# A minibinder against an RNA 2',3'-cyclic phosphodiesterase

The target was the RNA 2',3'-cyclic phosphodiesterase of Paenibacillus.

Target sequence: MKDESQRLFTAIALPDEHKKKLRHWVEQDLNHLSFRKWSDFRDYHVTLQFLGDVETSVIPKLEQALVHAAAEHRPFTLGMGEAGFFGREDFPRVLWRGVTGQRESLDQLHQSILRATEPLGFKPEERPYRPHITVARSYTGGEPVSASVWQSNDRSGEPWEVGEFVLYATRMGQKPMYQIIQTFPLMR

Starting binder sequence: MTKEELRKYIRETAKELEFEVSDKYVERVVKILKRAFGNIGEEYALEQILDYFDERYEYHGPDKKYID

The predicted pose of the binder on its target:
């Protein structure tokens, strides 16, 4: 459905190697948990700005703004952090892995994107930016999630270089659910 | 499902998930689902509404000011 609007967000896609490592962790440590929706490993990402429903006519201006934002930043390094949650600890709404590495660089890129999109009508989020990699949504288990899920088993993978970010469109009902509609290389 | 049936499901789902939703937000979700799927069955509609609400929660939380 593309004749009036698309559901868009900007994100850093994980490299294939890291997607597979994260999938392995999910399969090994979380296979006994029940969630309504598990992310497809091909969809793993770190969101930069959720844009919501964007009129198709605005997309060219949005893409131009994002090219400009990308040109202000050089590649940086991220790593995979600890498991965490949003919502209740014992009945989480979102289960995710955190992000480590050059967090200041990530925060600066996030802020540049917010500034670049604001003139186009995208209101900046006032809540603190909490970068994360979602693996599951809406816990449905019969028992509270064991606290041991959140206790430190540092499973940080090898760091990776972030040399670009992407504009994703949500294709509701598809798997994988997110389609890259443009890639934005950072300044080399 | 009719648009009115979708509105009912959206509001009931929001209540269950402890979200506040405005009339404007409900109409936006109805428009998106109808455009994406045309005539959507009840079981499938519930899944799509939950996906939409989970995504919103993840990025904006339940705070009403970020929904419209």
């Amino acid at each position: 459905m593309k004749d009036e609007s698309q559901r868009l967000f900007t994100a850093i896609a994980l490299p294939d190697e890291h997607k597979k490592k994260l999938r392995h962790w999910v399969e090994q440590d979380l296979n006994h948990l029940s969630f309504r929706k598990w992310s497809d490993f091909r969809d793993y990402h770190v969101t930069l700005q959720f844009l919501g429903d964007v009129e198709t006519s605005v997309i060219p201006k949005l893409e131009q703004a994002l090219v400009h934002a990308a040109a202000e930043h050089r590649p940086f390094t991220l790593g995979m952090g600890e498991a965490g949650f949003f919502g209740r600890e014992d009945f989480p709404r979102v289960l995710w892995r955190g992000v480590t590495g050059q967090r200041e660089s990530l925060d600066q890129l996030h802020q540049s994107i917010l500034r670049a999109t604001e003139p186009l009508g995208f209101k900046p989020e006032e809540r603190p930016y909490r970068p994360h990699i979602t693996v599951a949504r809406s816990y449905t288990g019969g028992e509270p999630v064991s606290a041991s899920v959140w206790q430190s088993n540092d499973r940080s993978g090898e760091p990776w270089e972030v040399g670009e970010f992407v504009l994703y469109a949500t294709r509701m009902g598809q798997k994988p659910m997110y389609q890259i509609i443009q890639t934005f290389p950072l300044m080399r | 499902m009719t648009k009115e049936e979708l509105r009912k499901y959206i509001r009931e789902t929001a209540k269950e998930l402890e979200f506040e939703v405005s009339d404007k937000y409900v109409e936006r979700v109805v428009k998106i689902l109808k455009r994406a799927f045309g005539n959507i069955g009840e079981e499938y509609a519930l899944e799509q509404i939950l996906d939409y609400f989970d995504e919103r929660y993840e990025y904006h939380g339940p705070d009403k000011k970020y929904i419209d």

All structures and binding effects described here were computed rather than measured, and may be mistaken.

## The binder's third helix

The first design made three swaps in the binder: Y57F, Y59H and H60Y. Y57 had rested on target F86 and R93 and hydrogen-bonded to the G87 backbone. Y59 had touched target F50 and hydrogen-bonded to T47, while H60 had bonded to target E125 and R127. Versus the start, this variant was probably the weaker binder. It could not be placed reliably, so no contacts explained the loss, and the start remained the working design.

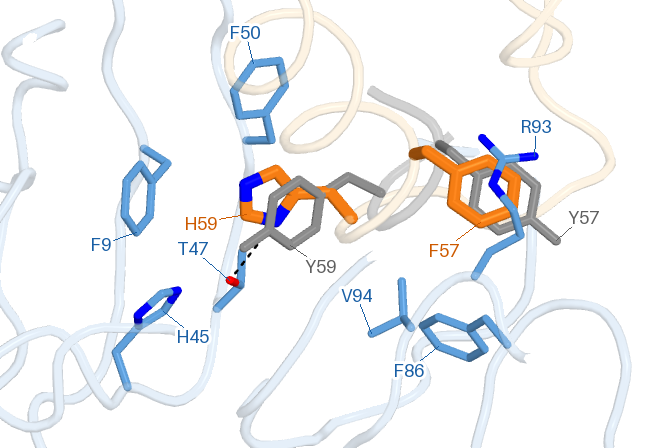
Y59H and Y57F near target T47, F50, F86 and R93, with old side chains gray, new ones orange and target residues blue. In every panel, a dashed line is a polar contact in that particular model; the description keeps to bonds found in a majority of the models.

Q48M and D54S came next. Q48 had grazed target M172 and G173, whereas D54 had formed salt bridges with target R36 and R93 and a hydrogen bond with S138. The variant was predicted to be a far worse binder than the working design. Its position was uncertain, but removing an acid from between arginines was the likelier cause.

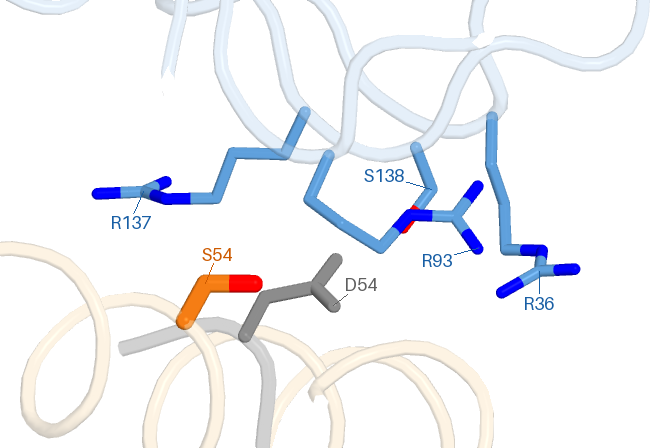
D54S beside target R36, R93, R137 and S138.

Another design combined Q48F, E58Y and G61E. Q48 and G61 had only brushed the target, but E58 had lain against target F86 and V94, hydrogen-bonded to H132 and T134, and paired with R137. Computed affinity after these swaps stood far below that of the working design. No dependable complex emerged. A bulky, neutral tyrosine plausibly disrupted the glutamate's network, though the other swaps may have contributed.

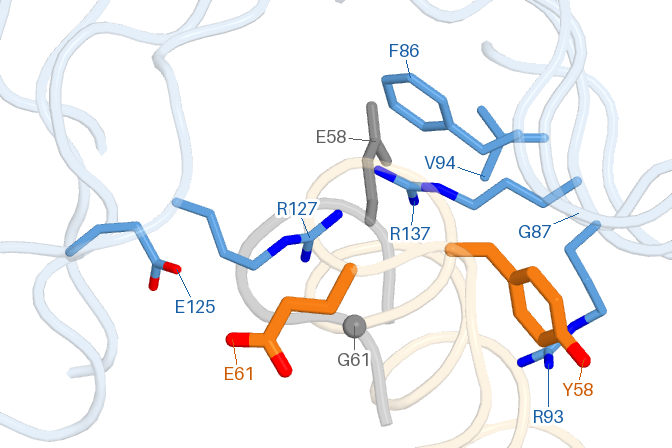
E58Y and G61E laid onto the earlier design's pose, near target F86, V94, E125, R127 and R137.

## Around target M172 and F50

S22T, A36E and P62Y changed three residues that had no steady contact with the target. The binder carrying them was a stronger predicted hit than the working design, and replaced it. E36 now lay against target M172 and Y62 hydrogen-bonded to target R93, while T22 stayed out of contact. Longer side chains may have widened the interface, although no single swap could be credited.

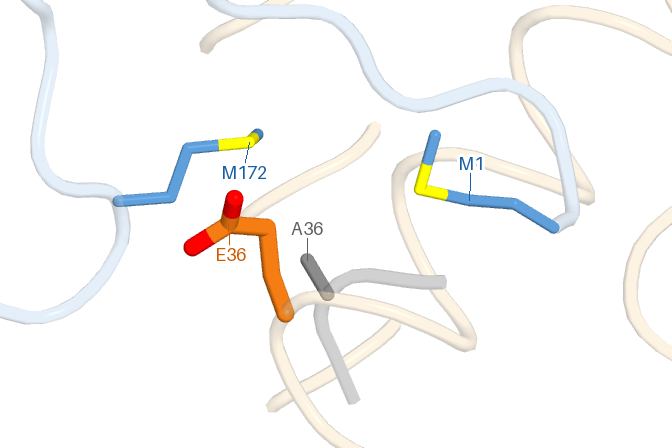
A36E beside target M1 and M172.

Y52L and H60Y followed. Y52 had hydrogen-bonded to target R7 and D53, and H60 had touched target F50 and bonded to E125. The variant was expected to gain affinity, and both swaps were kept. L52 settled on target M172, and Y60 retained the F50 contact. Binder I32 also reached target R7 and M172, and binder R35 paired with target D53. The smaller leucine perhaps let the second helix approach, repaying the lost hydrogen bonds.

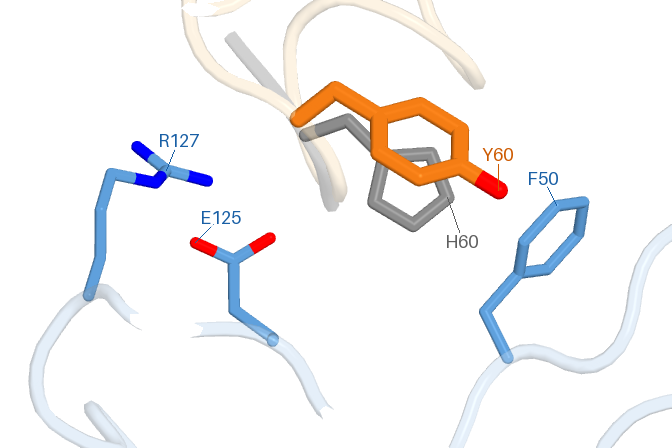
H60Y with target F50, E125 and R127.

The next design carried D54E, Y59H and I67L. D54 had bridged target R36 and R93, Y59 had engaged target T47, F50 and R127, and I67 had lacked a regular partner. These swaps gave what was likely a better binder by prediction, and it became the working design. E54 kept only the R36 salt bridge, H59 rested on T47 and F50 without hydrogen bonds, and L67 remained free. Binder L17 and F19 now met target R93, so that arginine may have found more favorable partners.

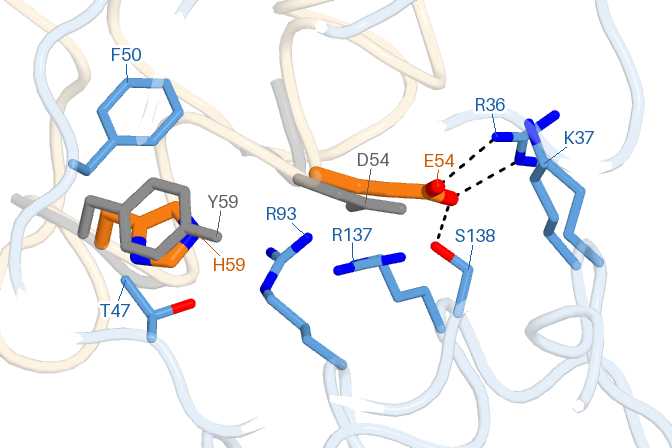
Y59H and D54E with target T47, F50, R36, R93 and R137.

## Target R93 and the surrounding surface

L17A, F19L and Y57F altered three neighbors of target R93. L17 had bonded to it through the backbone, F19 had leaned on it, and Y57 had touched it while bonding to target G87. Versus the working design, the variant was modelled as about an equally good binder, and was not kept. A17 and L19 lost contact, but F57 still covered target F86, R93 and V94, suggesting that the ring mattered more than its hydroxyl. Each swap of the first design had now been tolerated in another setting, so that early loss probably depended on context.

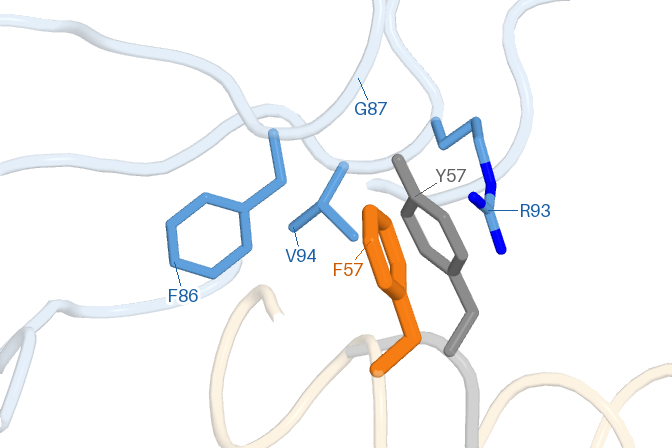
Y57F against target F86, G87, R93 and V94.

D51Y, E55Y and E58K replaced three acids. D51 had paired with target R36 and K37, E55 with target R7, and E58 with target R137. The variant was computed to be a far worse binder than the working design. It found no convincing position, probably because it gave up these salt bridges and presented a lysine to a positively charged surface.

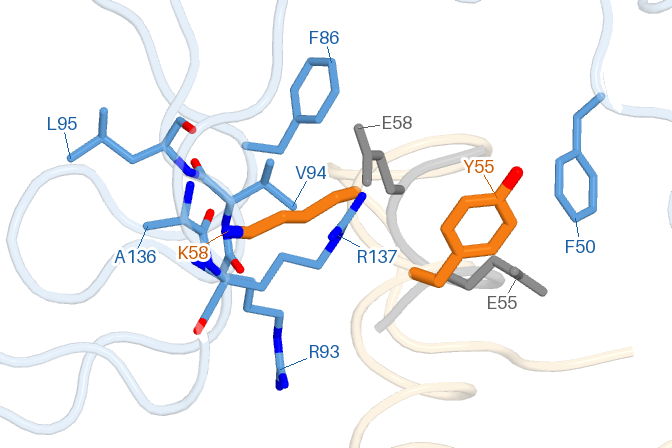
E58K and E55Y laid onto the earlier design's pose, near target F50, F86, V94 and R137.

E18K was then combined with F19L and Y57F. E18 had just skimmed target R93, which F19 and Y57 both lay against. Predicted affinity stood about level with that of the working design, which was retained. Neither K18 nor L19 held a steady contact, while F57 again covered target F86, R93 and V94, consistent with a dispensable hydroxyl.

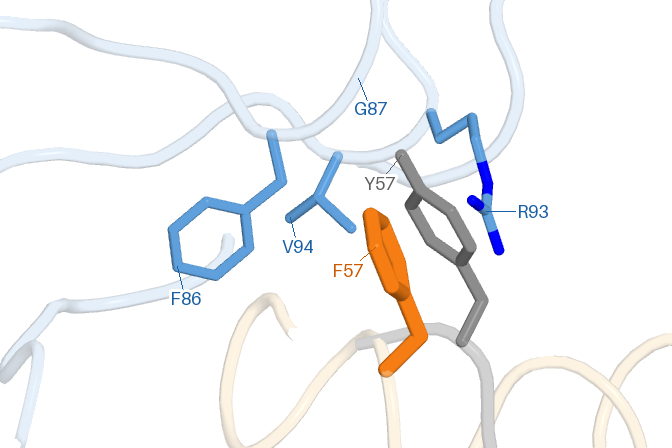
Y57F among target F86, G87, R93 and V94.

Another design paired F19L with Q48M, at residues that had touched target R93 and M172, respectively. This binder was modelled as a comparable hit to the working design and was set aside. L19 left R93, while M48 stayed on M172. Tolerance of methionine here strengthened the suspicion that D54S had caused the earlier loss with Q48M.

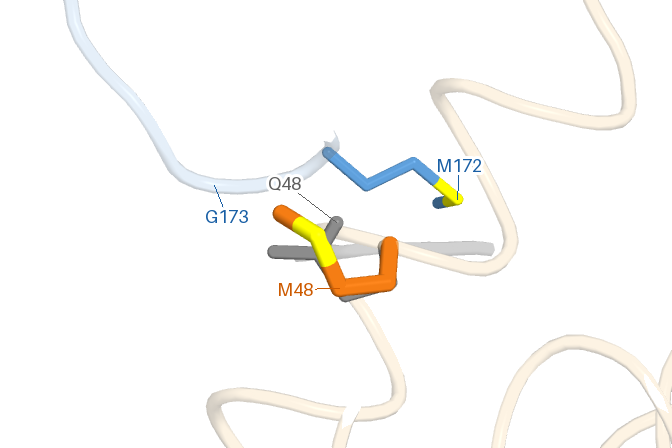
Q48M beside target M172 and G173.

## The pocket at target H132, T134 and R137

L52R, E54L and E58D were made together. L52 had touched target M172, E54 had bonded to target R36 and S138, and E58 had occupied the pocket. The variant was predicted to lose much of its affinity. R52 paired with target D53 but sat near the like charge of target R7, and L54 made no polar bonds. The shorter D58 kept its polar partners but no longer reached target F86. Any of these changes could have been costly.

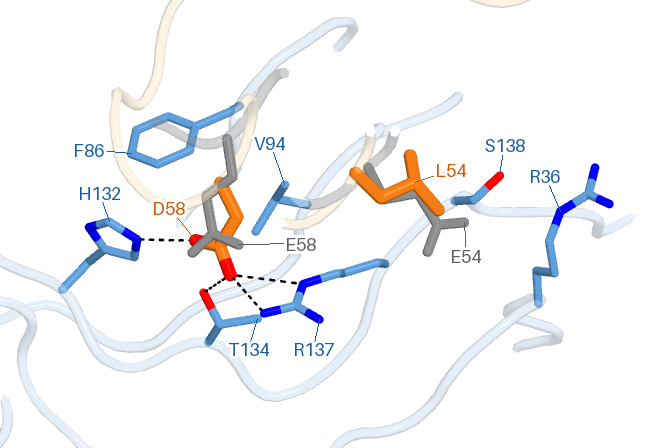
E58D and E54L with target R36, F86, H132, T134 and R137.

The next swaps were R35H, L52F and E58Y. R35 had touched the target's N-terminus and paired with its D53, L52 had rested on target M172, and E58 had held the pocket's polar groups. Together they made what was likely a far poorer binder than the working design in the model. No trustworthy arrangement was found. Every replacement of E58 had accompanied a large predicted loss, implicating the glutamate even though it was never changed alone.

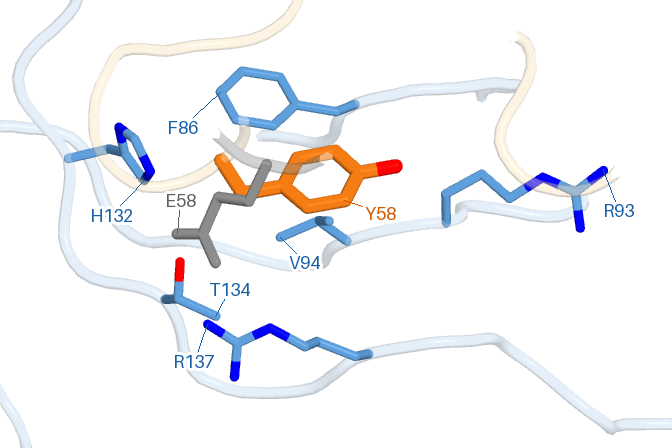
E58Y amid target F86, V94, H132, T134 and R137.

## From target R93 to R36 and F86

L17A and E18K were tried as a pair at the end of the binder's first helix. The L17 backbone had bonded to target R93, which E18 had scarcely touched. Versus the working design, this variant was probably the stronger binder by prediction, and it was carried forward. Both A17 and K18 now made backbone hydrogen bonds to R93, perhaps through a better-seated loop. Each swap had earlier brought no gain alongside F19L and Y57F, so the benefit may have required both, or the retention of F19 or Y57.

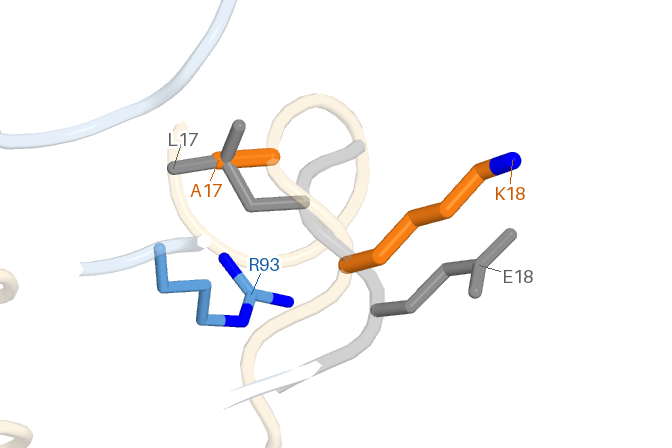
L17A and E18K beside target R93.

Q48E and E54D followed. Q48 had lain on target M172, and E54 had pressed against target R36 and R137 while bonding to R36 and S138. The variant was predicted to be a far worse binder than the working design. E48 still touched M172, and D54 kept both bonds but lost the packing. Shorter reach, a charge beside the nonpolar methionine, or both may have been responsible.

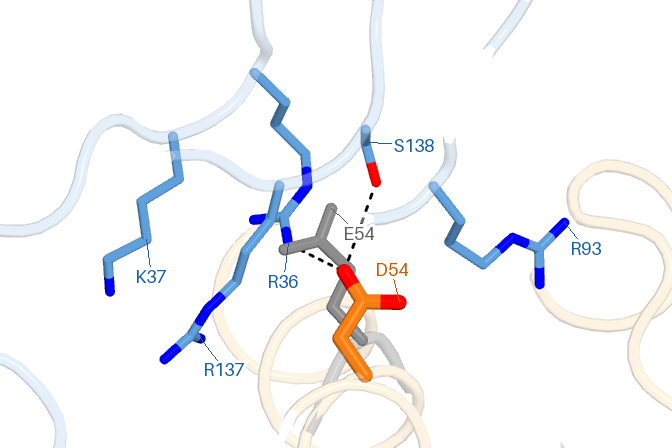
E54D with target R36, K37, R93, R137 and S138.

Y57L and Y62F changed two tyrosines. Y57 had covered target F86, R93 and V94 and bonded to G87, while Y62 had touched target F86, R127 and R130. Modelled affinity stood far below that of the working design. L57 kept its packing partners without the hydrogen bond, F62 left F86, and binder E58 lost contact with F86 and V94. Since phenylalanine had been tolerated at 57, losing that ring may have loosened the cluster, although Y62F could also have done so.

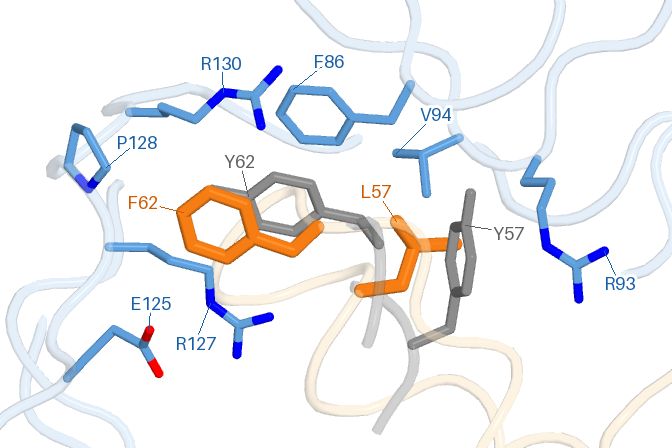
Y62F and Y57L with target F86, R93, V94, R127 and R130.

A further design combined F37Y, D51E and Y57E. F37 had touched target M172, D51 had paired with target R36 and K37, and Y57 had covered the patch at target F86. This binder was a far weaker computed hit than the working design. Y37 stayed on M172, and E51 exchanged R36 for target R137. E57 formed a salt bridge with target R93 but left F86 and V94, suggesting that a charge pair was a poor substitute for aromatic packing, though its effect was not isolated.

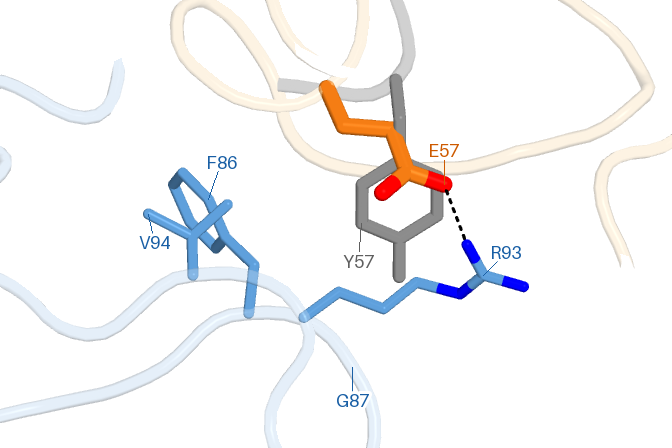
Y57E near target F86, G87, R93 and V94.

K18P was paired with E54D. The K18 backbone had bonded to target R93, and E54 had engaged target R36, R137 and S138. The variant was expected to lose affinity. P18 touched R93, but the backbone bonds from binder positions 17 and 18 disappeared, and D54 kept its salt bridge without packing against R36. Proline may have distorted the loop, and the shorter acid may have added to the cost.

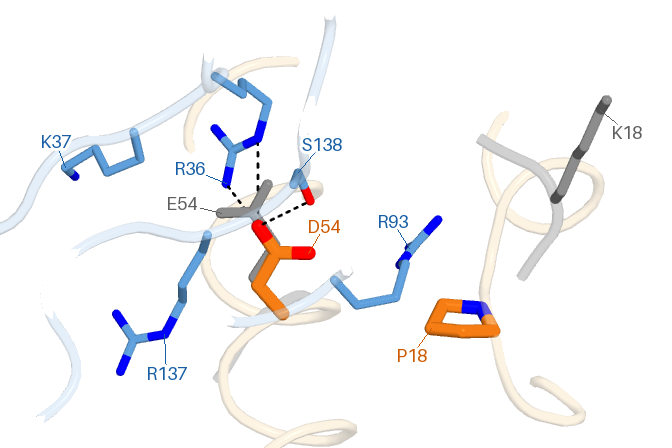
E54D and K18P with target R36, R93, R137 and S138.

E54K, Y57N and Y60Q came together. E54 had paired with target R36, Y57 had lain across target F86, R93 and V94, and the Y60 backbone had bonded to target R127. The result was likely a far poorer binder than the working design, according to the prediction. Its placement was unresolved, but a lysine among arginines and the missing ring at 57 were both plausible causes.

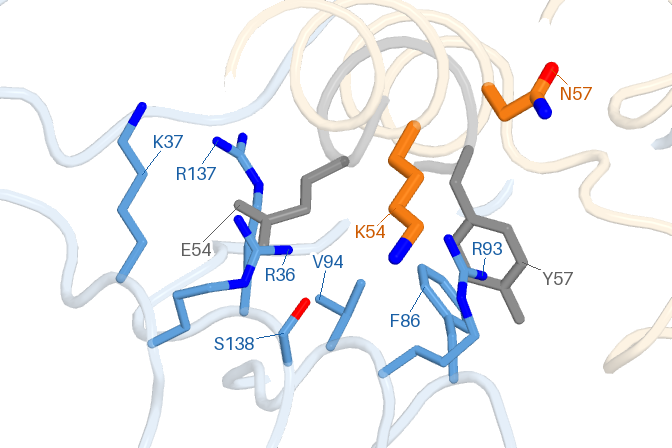
E54K and Y57N with target R36, F86, R93, V94 and R137.

## The whole interface

The best design carried L17A, E18K, S22T, A36E, Y52L, D54E, Y59H, H60Y, P62Y and I67L. Its interface was modelled with confidence, and it was predicted to bind far better than the start.

Final binder sequence: MTKEELRKYIRETAKEAKFEVTDKYVERVVKILKREFGNIGEEYALEQILDLFEERYEHYGYDKKYLD

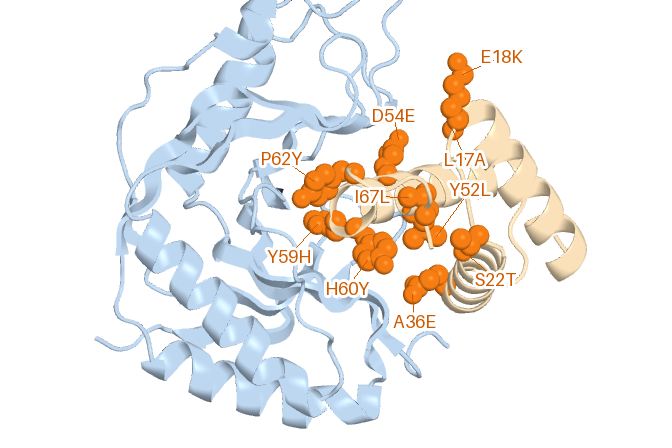
The final complex, with the target pale blue, the binder pale orange and the side chains that differ from the start as orange spheres.

The predictions favored an acidic third helix against the target's basic surface. Binder D51 met target R36 and K37, E54 met target R36 and S138, E55 met target R7, and E58 joined target H132, T134 and R137. Designs with glutamate at 54 and 58 fared better than those with aspartate. Beside these acids, the favored designs kept tyrosine or phenylalanine at 57 over target F86 and V94, H59 on target T47 and F50, and Y62 against target F86 and R127.

At the edges, the predictions favored leucine at binder position 52 and an uncharged residue at 48 against target M172, along with a backbone at binder positions 17 and 18 able to bond to target R93. Because swaps always came in groups, each preference remained an inference. The changes to avoid were neutralizing or reversing the central acids, replacing E58, removing the ring at 57 and putting proline at 18.